# Refining a nanobody against a Citrus S-protein homolog

The starting design is a 121-residue nanobody (VHH), and its target is an S-protein homolog from Citrus, possibly just one domain of that protein.

Target sequence: MLLLSLIISSMCMMSNAVRRRQVNITNKVGKNVLVRCRSKNDDLHEHLLRNDQTYSFSFKHNIFRTTLFFCRFTWDDKLHCFNIYDAHRDACTNCNWSFFTDGPCLAETPKNKTTCFIYH

Starting nanobody: QVQLQESGGGLVQAGGSLRLSCAASRSISSFDAINWYRQPPGMQRELVATIYKDGGTNYADSVKGRFTISRDRARNTVYLQMNSLKPEDTGVYYCNAAEVDIARRRTIYYWGQGTQVTVSS

Modelled complex:
């Protein structure tokens, strides 16, 4: 009874720790930007980001890889949209995004690679 | 996996010349563009020169007429010839290769480790 309980408890703690993901989004537009990110179950609400300011959030990674966060970036009265986290596209545990006038870029350390996208 | 290795940096007097090399582990013809960037002390990284797949080139205004980007497909290497060097040209120089994926609406950038260039007055 006690040994089984300890094993189950350990397995649960390991699963939760491995499943956490963090997304960091840094404003590189050069202007103040309103950011709102949403998933199926969460609305992270609007945040005002000054240039070079970072907004961060975390969530549990779904083992079926269905998690999606869609973000709206607003400056100069124009909307720019991007899936900032897509479990099928992204493998990062700590995802470092910078968003520019022409698109968001993901830094892929230690692979010396940066991948840049176009807004939707 | 793509690797880029810069070489040819060093200390040089103002008015001097250096040639930087960027050796690639994959054919340089496979990239849409190859760039040189530099990062001056305490400043952000800035684009210096580009050579496109078709051989076209472009330069930052601050280096036009002094710097020349070129390539040697047989040696799989891109060069930056830097003439009439000034102290403001001091910084870490990075080779960068770009690959455009139109279908996925993304551009992939591969970075070298950098080579230090120091221009003394």
């Amino acid at each position: 009874m006690l040994l089984l309980s300890l094993i189950i408890s350990s397995m649960c703690m390991m699963s939760n720790a491995v499943r956490r993901r963090q997304v960091n989004i840094t404003n590189k537009v050069g202007k103040n930007v309103l950011v709102r990110c949403r998933s199926k179950n969460d609305d992270l609400h609007e945040h005002l980001l000054r240039n070079d300011q970072t907004y961060s959030f975390s969530f549990k990674h779904n083992i079926f890889r269905t998690t999606l966060f869609f973000c709206r970036f607003t400056w100069d009265d124009k909307l720019h949209c991007f899936n900032i986290y897509d479990a099928h596209r992204d493998a990062c545990t700590n995802c470092n995004w910078s968003f520019f006038t022409d698109g968001p870029c993901l830094a892929e350390t230690p692979k010396n690679k940066t991948t840049c996208f176009i807004y939707h | 996996q793509v690797q880029l290795q810069e070489s040819g940096g060093g200390l040089v007097q103002a008015g001097g010349s250096l040639r930087l090399s960027c050796a690639a582990s994959r054919s340089i013809s496979s990239f849409d563009a190859i760039n040189w960037y530099r990062q001056p002390p305490g400043m952000q990284r800035e684009l210096v020169a580009t050579i496109y797949k078709d051989g076209g080139t472009n330069y930052a205004d601050s280096v036009k007429g002094r710097f020349t980007i070129s390539r040697d497909r047989a040696r799989n290497t891109v060069y930056l010839q830097m003439n009439s060097l000034k102290p403001e040209d001091t910084g870490v120089y990075y080779c960068n290769a770009a690959e455009v994926d139109i279908a996925r609406r993304r551009t992939i950038y591969y970075w070298g480790q950098g080579t230090q260039v120091t221009v003394s007055s």

Numbering runs sequentially along each chain and follows no antibody scheme. All structures and effects here are computed, and none comes from an experiment.

The nanobody lays its third binding loop, CDR3, along a strand of the target, much as neighbouring strands pair in a β-sheet. Its Arg105, Thr107, Tyr109 and framework Trp111 form backbone-to-backbone hydrogen bonds with the target's Ile118, Cys116, Thr114 and Asn112, respectively. Between these links, its Arg106 rests on the target's Thr115 and Phe117, while its Ile108 and Tyr110 lean on the target's Lys113.

Each mutant is built on, and compared with, the best design so far, called the template.

## 1. Position 107

The first mutant has arginine in place of Thr107, a CDR3 residue whose backbone pairs with the target's Cys116. It is predicted to bind better and becomes the template. The backbone bond persists, and the nanobody's Gln1 comes to rest on the target's Lys111. The arginine side chain gains no clear partner, so its contacts do not explain the improvement.

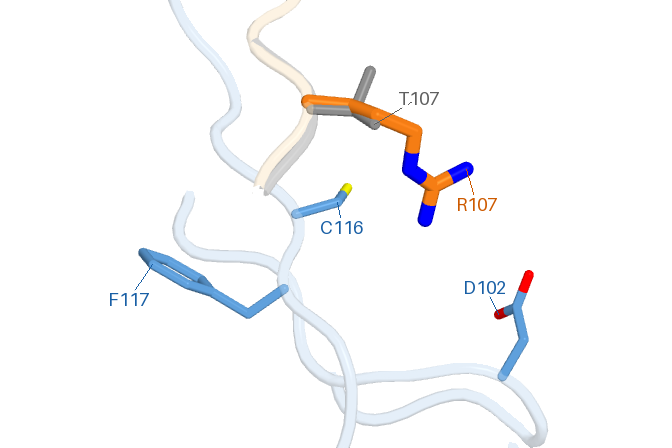
Arginine (orange) in place of Thr107 (gray), with the target's Asp102, Cys116 and Phe117 in blue. Each close-up shows one of several predicted models, with close polar atoms joined by dashes; the text counts only contacts that most of the models share.

## 2. Position 107

Histidine goes in place of Arg107, which holds the backbone link to the target's Cys116. The replacement is predicted to be deleterious, so arginine stays. The link survives, but the nanobody's Gln1 shifts from the target's Lys111 to Pro110, and its Val2 and Trp111 adjust their contacts with the target's Asn112. A rigid ring may suit this spot less well than a flexible chain.

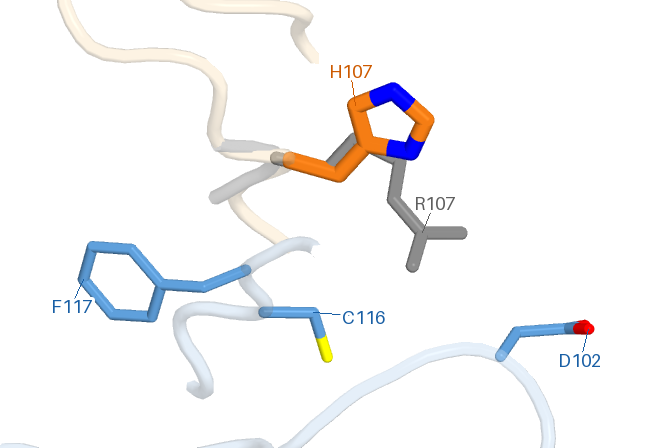
Histidine in place of Arg107, near the target's Asp102, Cys116 and Phe117.

## 3. Position 107

Next comes tryptophan in place of Arg107, again opposite the target's Cys116. This mutant is predicted to bind far worse and is dropped. No reliable bound arrangement emerges, which leaves no contacts to interpret. The bulky ring may be hard to accommodate on this template, but that is a guess.

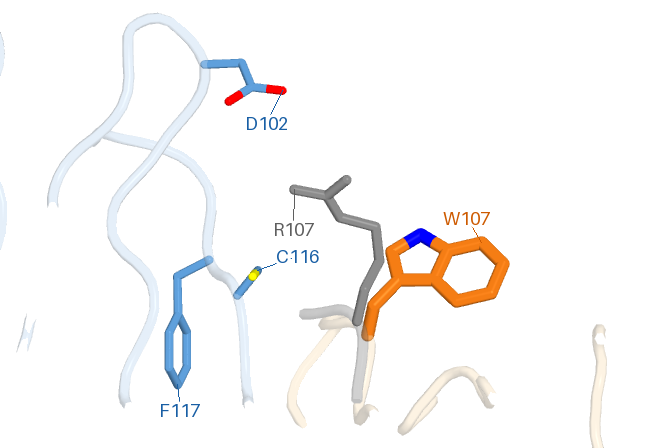
Tryptophan in place of Arg107, overlaid on the template's pose with the target's Asp102, Cys116 and Phe117.

## 4. Position 110

Aspartate is put in place of Tyr110, the CDR3 ring that lies against the target's Lys113. The effect is predicted to be neutral, and the template is unchanged. Aspartate only grazes the target's Asn112 and Lys113, forming no salt bridge with the lysine. New hydrogen bonds from the nanobody's Trp111 and Gly112 to the target's Asn112, and from Trp111 to the target's Thr114, may offset the lost packing.

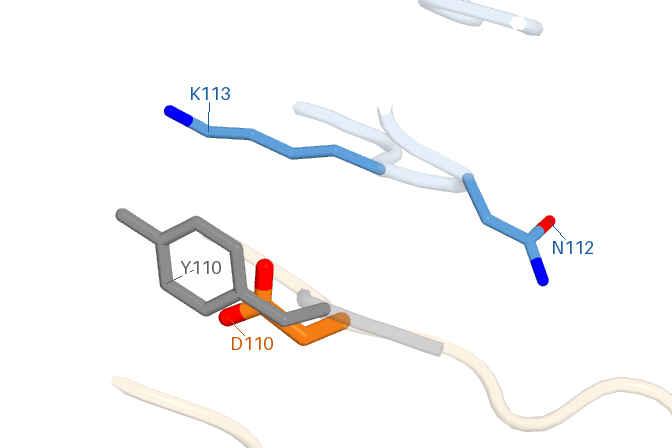
Aspartate in place of Tyr110, beside the target's Asn112 and Lys113.

## 5. Position 110

With methionine in place of Tyr110, a flexible, nonpolar chain succeeds the ring on the target's Lys113. The mutant is predicted to bind about as well as the template and is not kept. Methionine merely brushes the target's Asn112. The nanobody's Trp111 gains a hydrogen bond to the target's Thr114, while its Gln1 leaves the target's Lys111. Tyrosine's packing seems easy to do without.

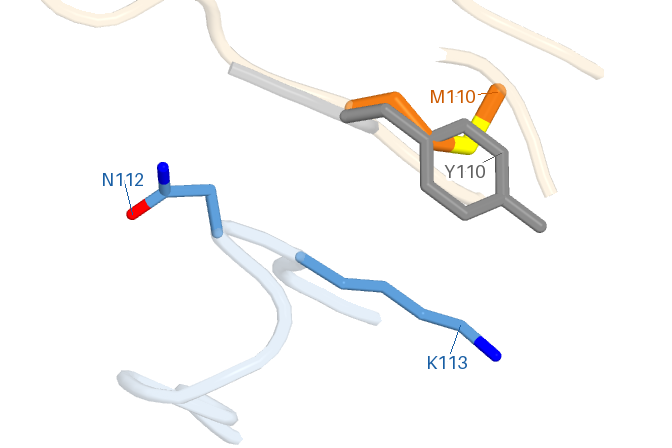
Methionine in place of Tyr110, beside the target's Asn112 and Lys113.

## 6. Position 110

Tryptophan in place of Tyr110 offers the target's Lys113 a larger ring. This replacement is predicted to be beneficial, and it enters the template. Packing on the lysine is preserved, and the nanobody's Trp111 bonds to the target's Thr114. That bond also appeared in both neutral mutants here, so the likelier cause is the broad indole face, which suits lysine's hydrocarbon stem and positive tip.

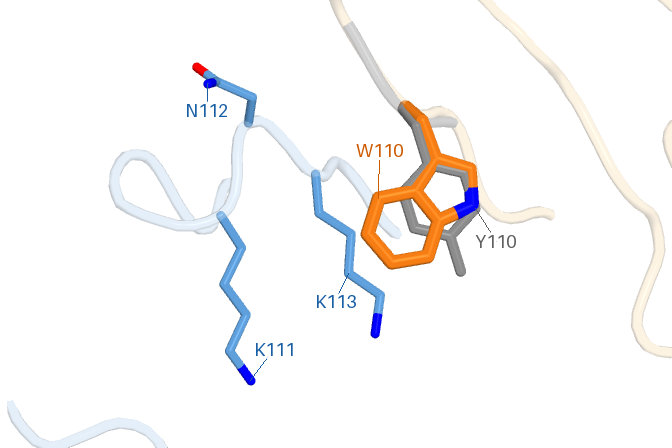
Tryptophan in place of Tyr110, with the target's Lys111, Asn112 and Lys113.

## 7. Position 109

This mutant carries threonine in place of Tyr109, a CDR3 residue that pairs its backbone with the target's Thr114 and rests against the target's Cys116. It is predicted to bind worse, and tyrosine remains. Threonine keeps the pairing and adds a hydrogen bond to the backbone of Thr114, but no longer covers Cys116. The extra polar bond apparently cannot make up for the ring's packing.

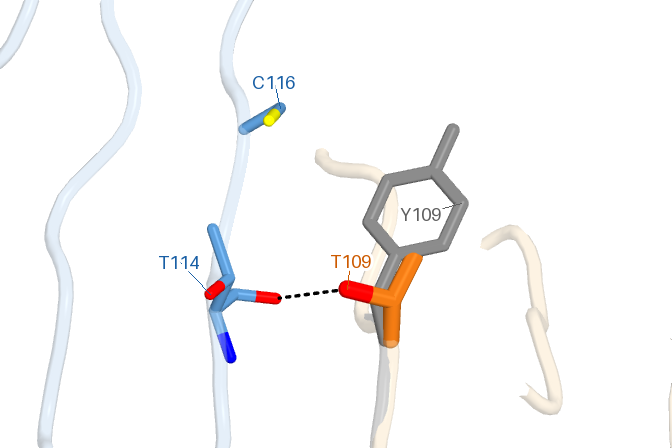
Threonine in place of Tyr109, facing the target's Thr114 and Cys116.

## 8. Position 106

Glycine in place of Arg106 removes the CDR3 side chain that lies on the target's Thr115 and Phe117. The mutant is predicted to bind better and takes over as the template. Glycine itself makes only faint contact, but the nanobody's Arg104 now packs against the target's Arg89. The nanobody's Gln1 also moves from the target's Lys111 to Pro110, and its Val2 bonds to the target's Asn112. The added room or flexibility probably lets the loop settle more favorably.

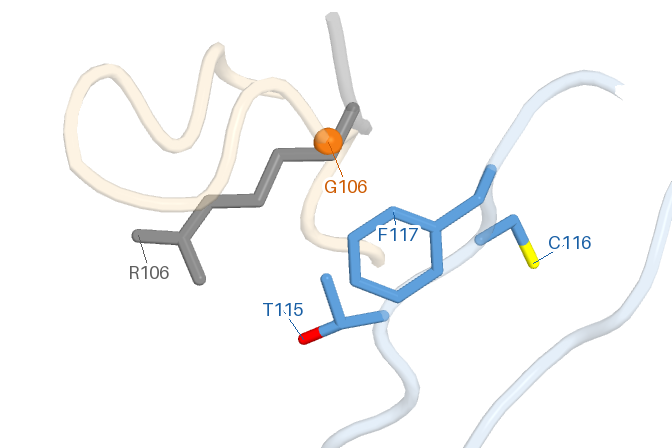
Glycine in place of Arg106, next to the target's Thr115, Cys116 and Phe117.

## 9. Position 109

Phenylalanine in place of Tyr109 deletes just the hydroxyl from the residue that pairs with the target's Thr114 and covers its Cys116. The change is predicted to be neutral, so the template stands. Both contacts remain. Taken with the threonine mutant, this suggests that the ring matters and its hydroxyl is dispensable.

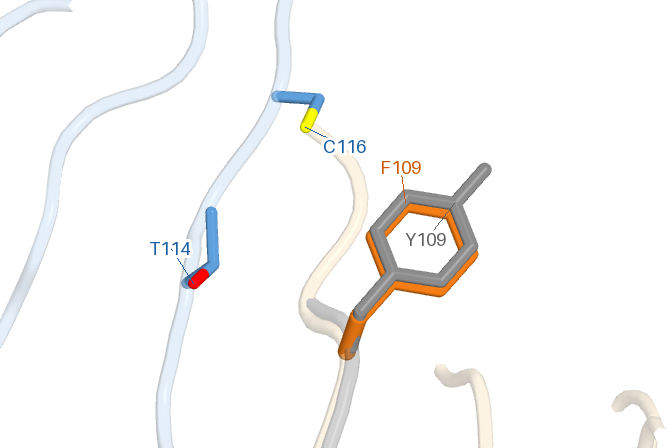
Phenylalanine in place of Tyr109, facing the target's Thr114 and Cys116.

## 10. Position 104

Here threonine stands in place of Arg104. In the template, this CDR3 arginine packs against the target's Arg89, Thr115 and Phe117, hydrogen-bonds to Thr115 and forms a salt bridge with the target's Glu108, although it also lies near the positive charge of the target's Lys113. The replacement is predicted to be deleterious and is discarded. Threonine retains only the packing on Arg89 and Phe117. Losing the salt bridge and the Thr115 contacts likely outweighs any relief from repulsion.

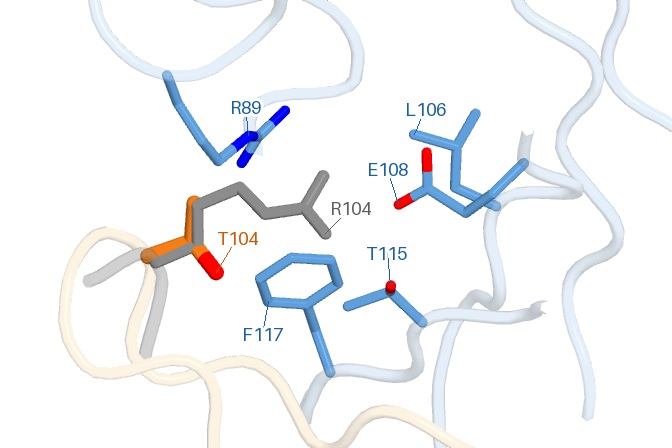
Threonine in place of Arg104, among the target's Arg89, Leu106, Glu108, Thr115 and Phe117.

## 11. Position 110

Glutamate is tried in place of Trp110, which in the current template touches the target's Pro110 as well as Lys113. The mutant is predicted to bind worse, so tryptophan is retained. Glutamate lies against the lysine without a salt bridge and misses the proline. The nanobody's Val2 loses its bond to the target's Asn112, while its Gln44 gains one to the target's Thr101. As with aspartate, opposite charge brings no evident reward, and broad contact seems more valuable.

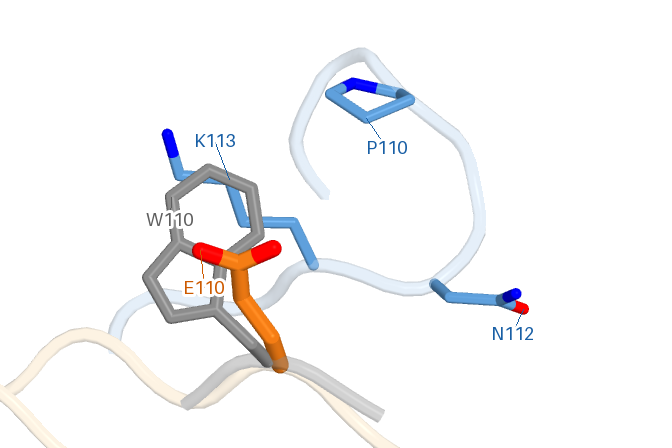
Glutamate in place of Trp110, with the target's Pro110, Asn112 and Lys113.

## 12. Position 105

Tryptophan goes in place of Arg105. This CDR3 residue began paired with the target's Ile118 but now only skims the target's Phe117. The effect is predicted to be deleterious, and the mutant is set aside. Tryptophan's contact with Phe117 is just as faint, so the interface offers no explanation. A large hydrophobic group with nothing to cover may simply be a burden on the loop.

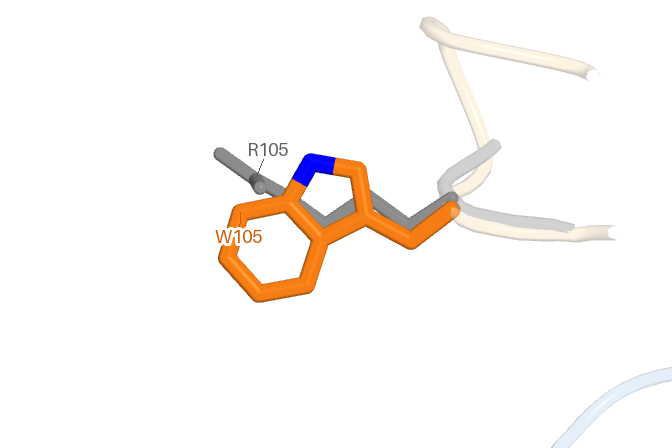
Tryptophan in place of Arg105, with no target residue near enough to draw.

## 13. Position 104

Lysine in place of Arg104 conserves the positive charge of the residue that reaches the target's Glu108 and Thr115. The mutant is predicted to bind worse, leaving arginine in the template. Like threonine, lysine packs on the target's Arg89 and Phe117 but makes neither the salt bridge nor the hydrogen bond. Charge alone appears insufficient: arginine's longer reach and flat guanidinium group probably let it engage Glu108 and Thr115 together.

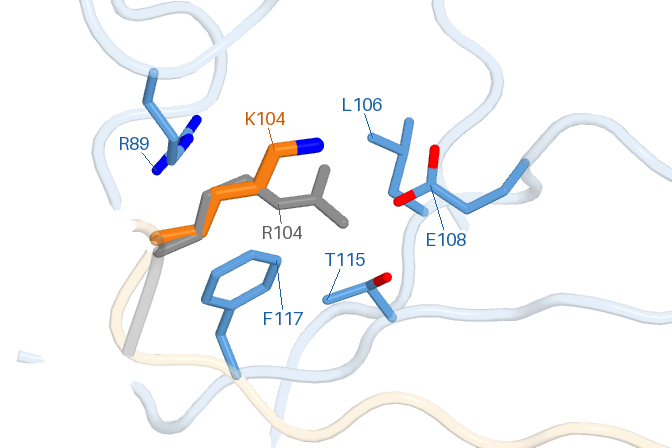
Lysine in place of Arg104, among the target's Arg89, Leu106, Glu108, Thr115 and Phe117.

## 14. Position 107

Threonine in place of Arg107 restores the original residue opposite the target's Cys116. The reversion is predicted to be neutral and is not adopted. The backbone bond is unchanged. Arginine's earlier advantage seems to depend on context, as it no longer shows with Gly106 and Trp110 in the nanobody.

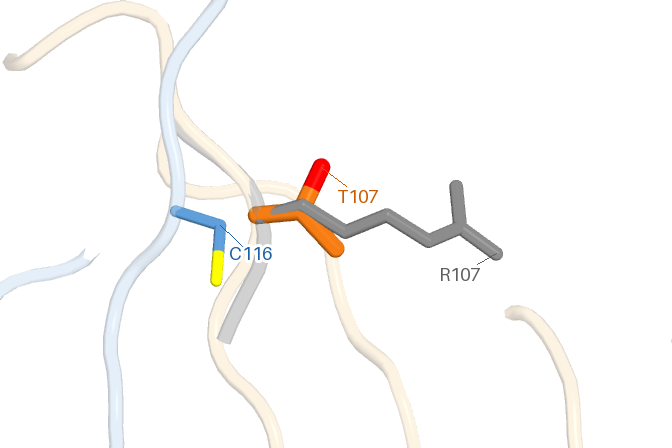
Threonine in place of Arg107, opposite the target's Cys116.

## 15. Position 107

Tryptophan in place of Arg107, the backbone partner of the target's Cys116, is now tested on the current template. It is predicted to bind worse and is dropped, though the penalty is smaller than before. This time the complex keeps a defined arrangement, with the backbone bond intact and the nanobody's Arg104 no longer close to the target's Lys113. These contacts do not explain the loss, but the result echoes the histidine mutant in disfavoring rings.

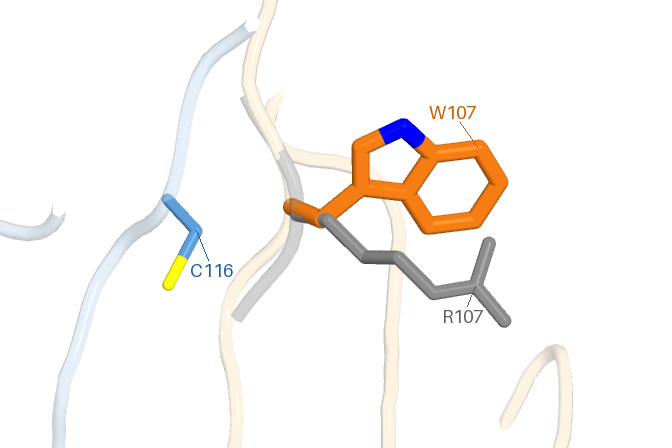
Tryptophan in place of Arg107, opposite the target's Cys116.

## 16. Position 107

Lysine in place of Arg107 puts another long, positive chain on the residue paired with the target's Cys116. Predicted binding is about the same, and the template keeps arginine. The backbone bond again holds. Since threonine also serves on this template, the position appears to work mainly through its backbone and to need no charge.

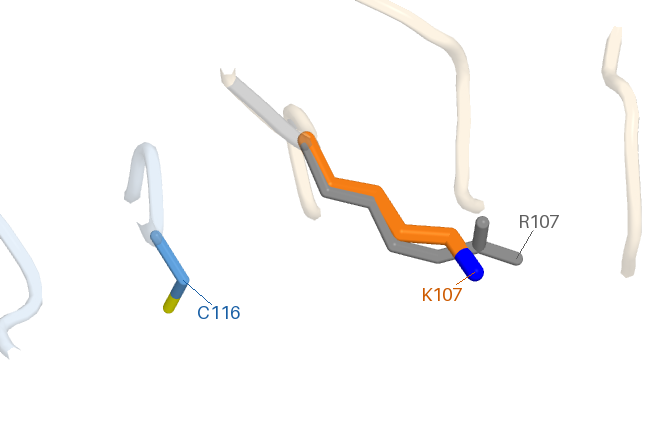
Lysine in place of Arg107, opposite the target's Cys116.

## 17. Position 106

Isoleucine is introduced in place of Gly106, which lies in light contact with the target's Thr115, Cys116 and Phe117. The replacement is predicted to be deleterious, so glycine stays. Isoleucine packs on Thr115 and Phe117 as arginine once did, and the nanobody's Tyr109 gains packing on the target's Thr114. However, the changes that came with glycine are reversed: the nanobody's Arg104 leaves the target's Arg89, its Gln1 returns to the target's Lys111, and its Val2 releases the target's Asn112. A bulky side chain here seems to gain local contact at the expense of the wider fit.

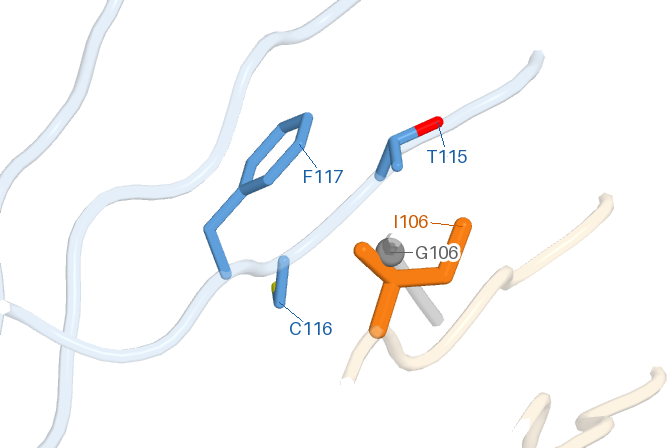
Isoleucine in place of Gly106, next to the target's Thr115, Cys116 and Phe117.

## 18. Position 105

Glycine in place of Arg105 strips the side chain from a residue that scarcely reaches the target's Phe117. The mutant is predicted to bind about equally well, and the template is unchanged. The faint contact persists, and the nanobody's Asp101 gains packing on the target's Thr115. The arginine side chain probably contributes little at this stage.

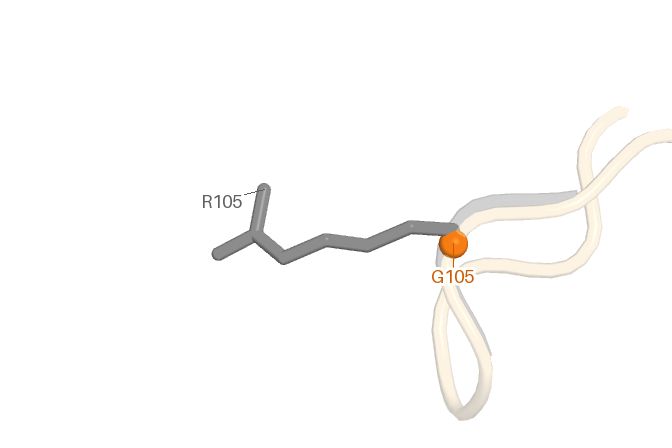
Glycine in place of Arg105, with no target residue close enough to be shown.

## The final design

The best design overall comes from mutant 8. It has glycine in place of Arg106, arginine in place of Thr107 and tryptophan in place of Tyr110. It is predicted to bind far better than the starting nanobody, and its interface is modelled with confidence.

Final nanobody: QVQLQESGGGLVQAGGSLRLSCAASRSISSFDAINWYRQPPGMQRELVATIYKDGGTNYADSVKGRFTISRDRARNTVYLQMNSLKPEDTGVYYCNAAEVDIARRGRIYWWGQGTQVTVSS

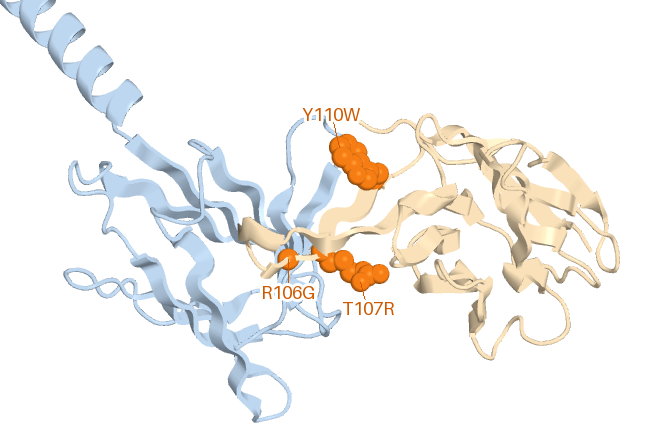
The whole final complex, with the target in pale blue, the nanobody in pale orange and the side chains that differ from the start as orange spheres.

## What this target wants

The predictions favor a binder that pairs its backbone with the target's Cys116, Thr114 and Asn112, here through nanobody positions 107, 109 and 111. The nanobody's Ile108 rests on the target's Lys113, and framework residues Gln1, Val2 and Gln44 add contacts, but none of these four was varied, nor was Trp111.

Around that pairing, the predictions favor arginine at nanobody position 104, reaching the target's Glu108 and Thr115; even lysine falls short. Position 109 calls for an aromatic ring, tyrosine or phenylalanine, over the target's Cys116. Position 110 does best with tryptophan against the target's Pro110 and Lys113. At position 106, glycine is preferred, apparently because it lets the neighbouring residues settle. In the final context, position 107 accepts arginine, lysine or threonine, and position 105 accepts arginine or glycine.

The predictions argue against histidine or tryptophan at nanobody position 107, tryptophan at 105, bulky side chains at 106, and threonine at 104 or 109. They also give no support for placing an acid at 110 simply because the target's Lys113 is nearby.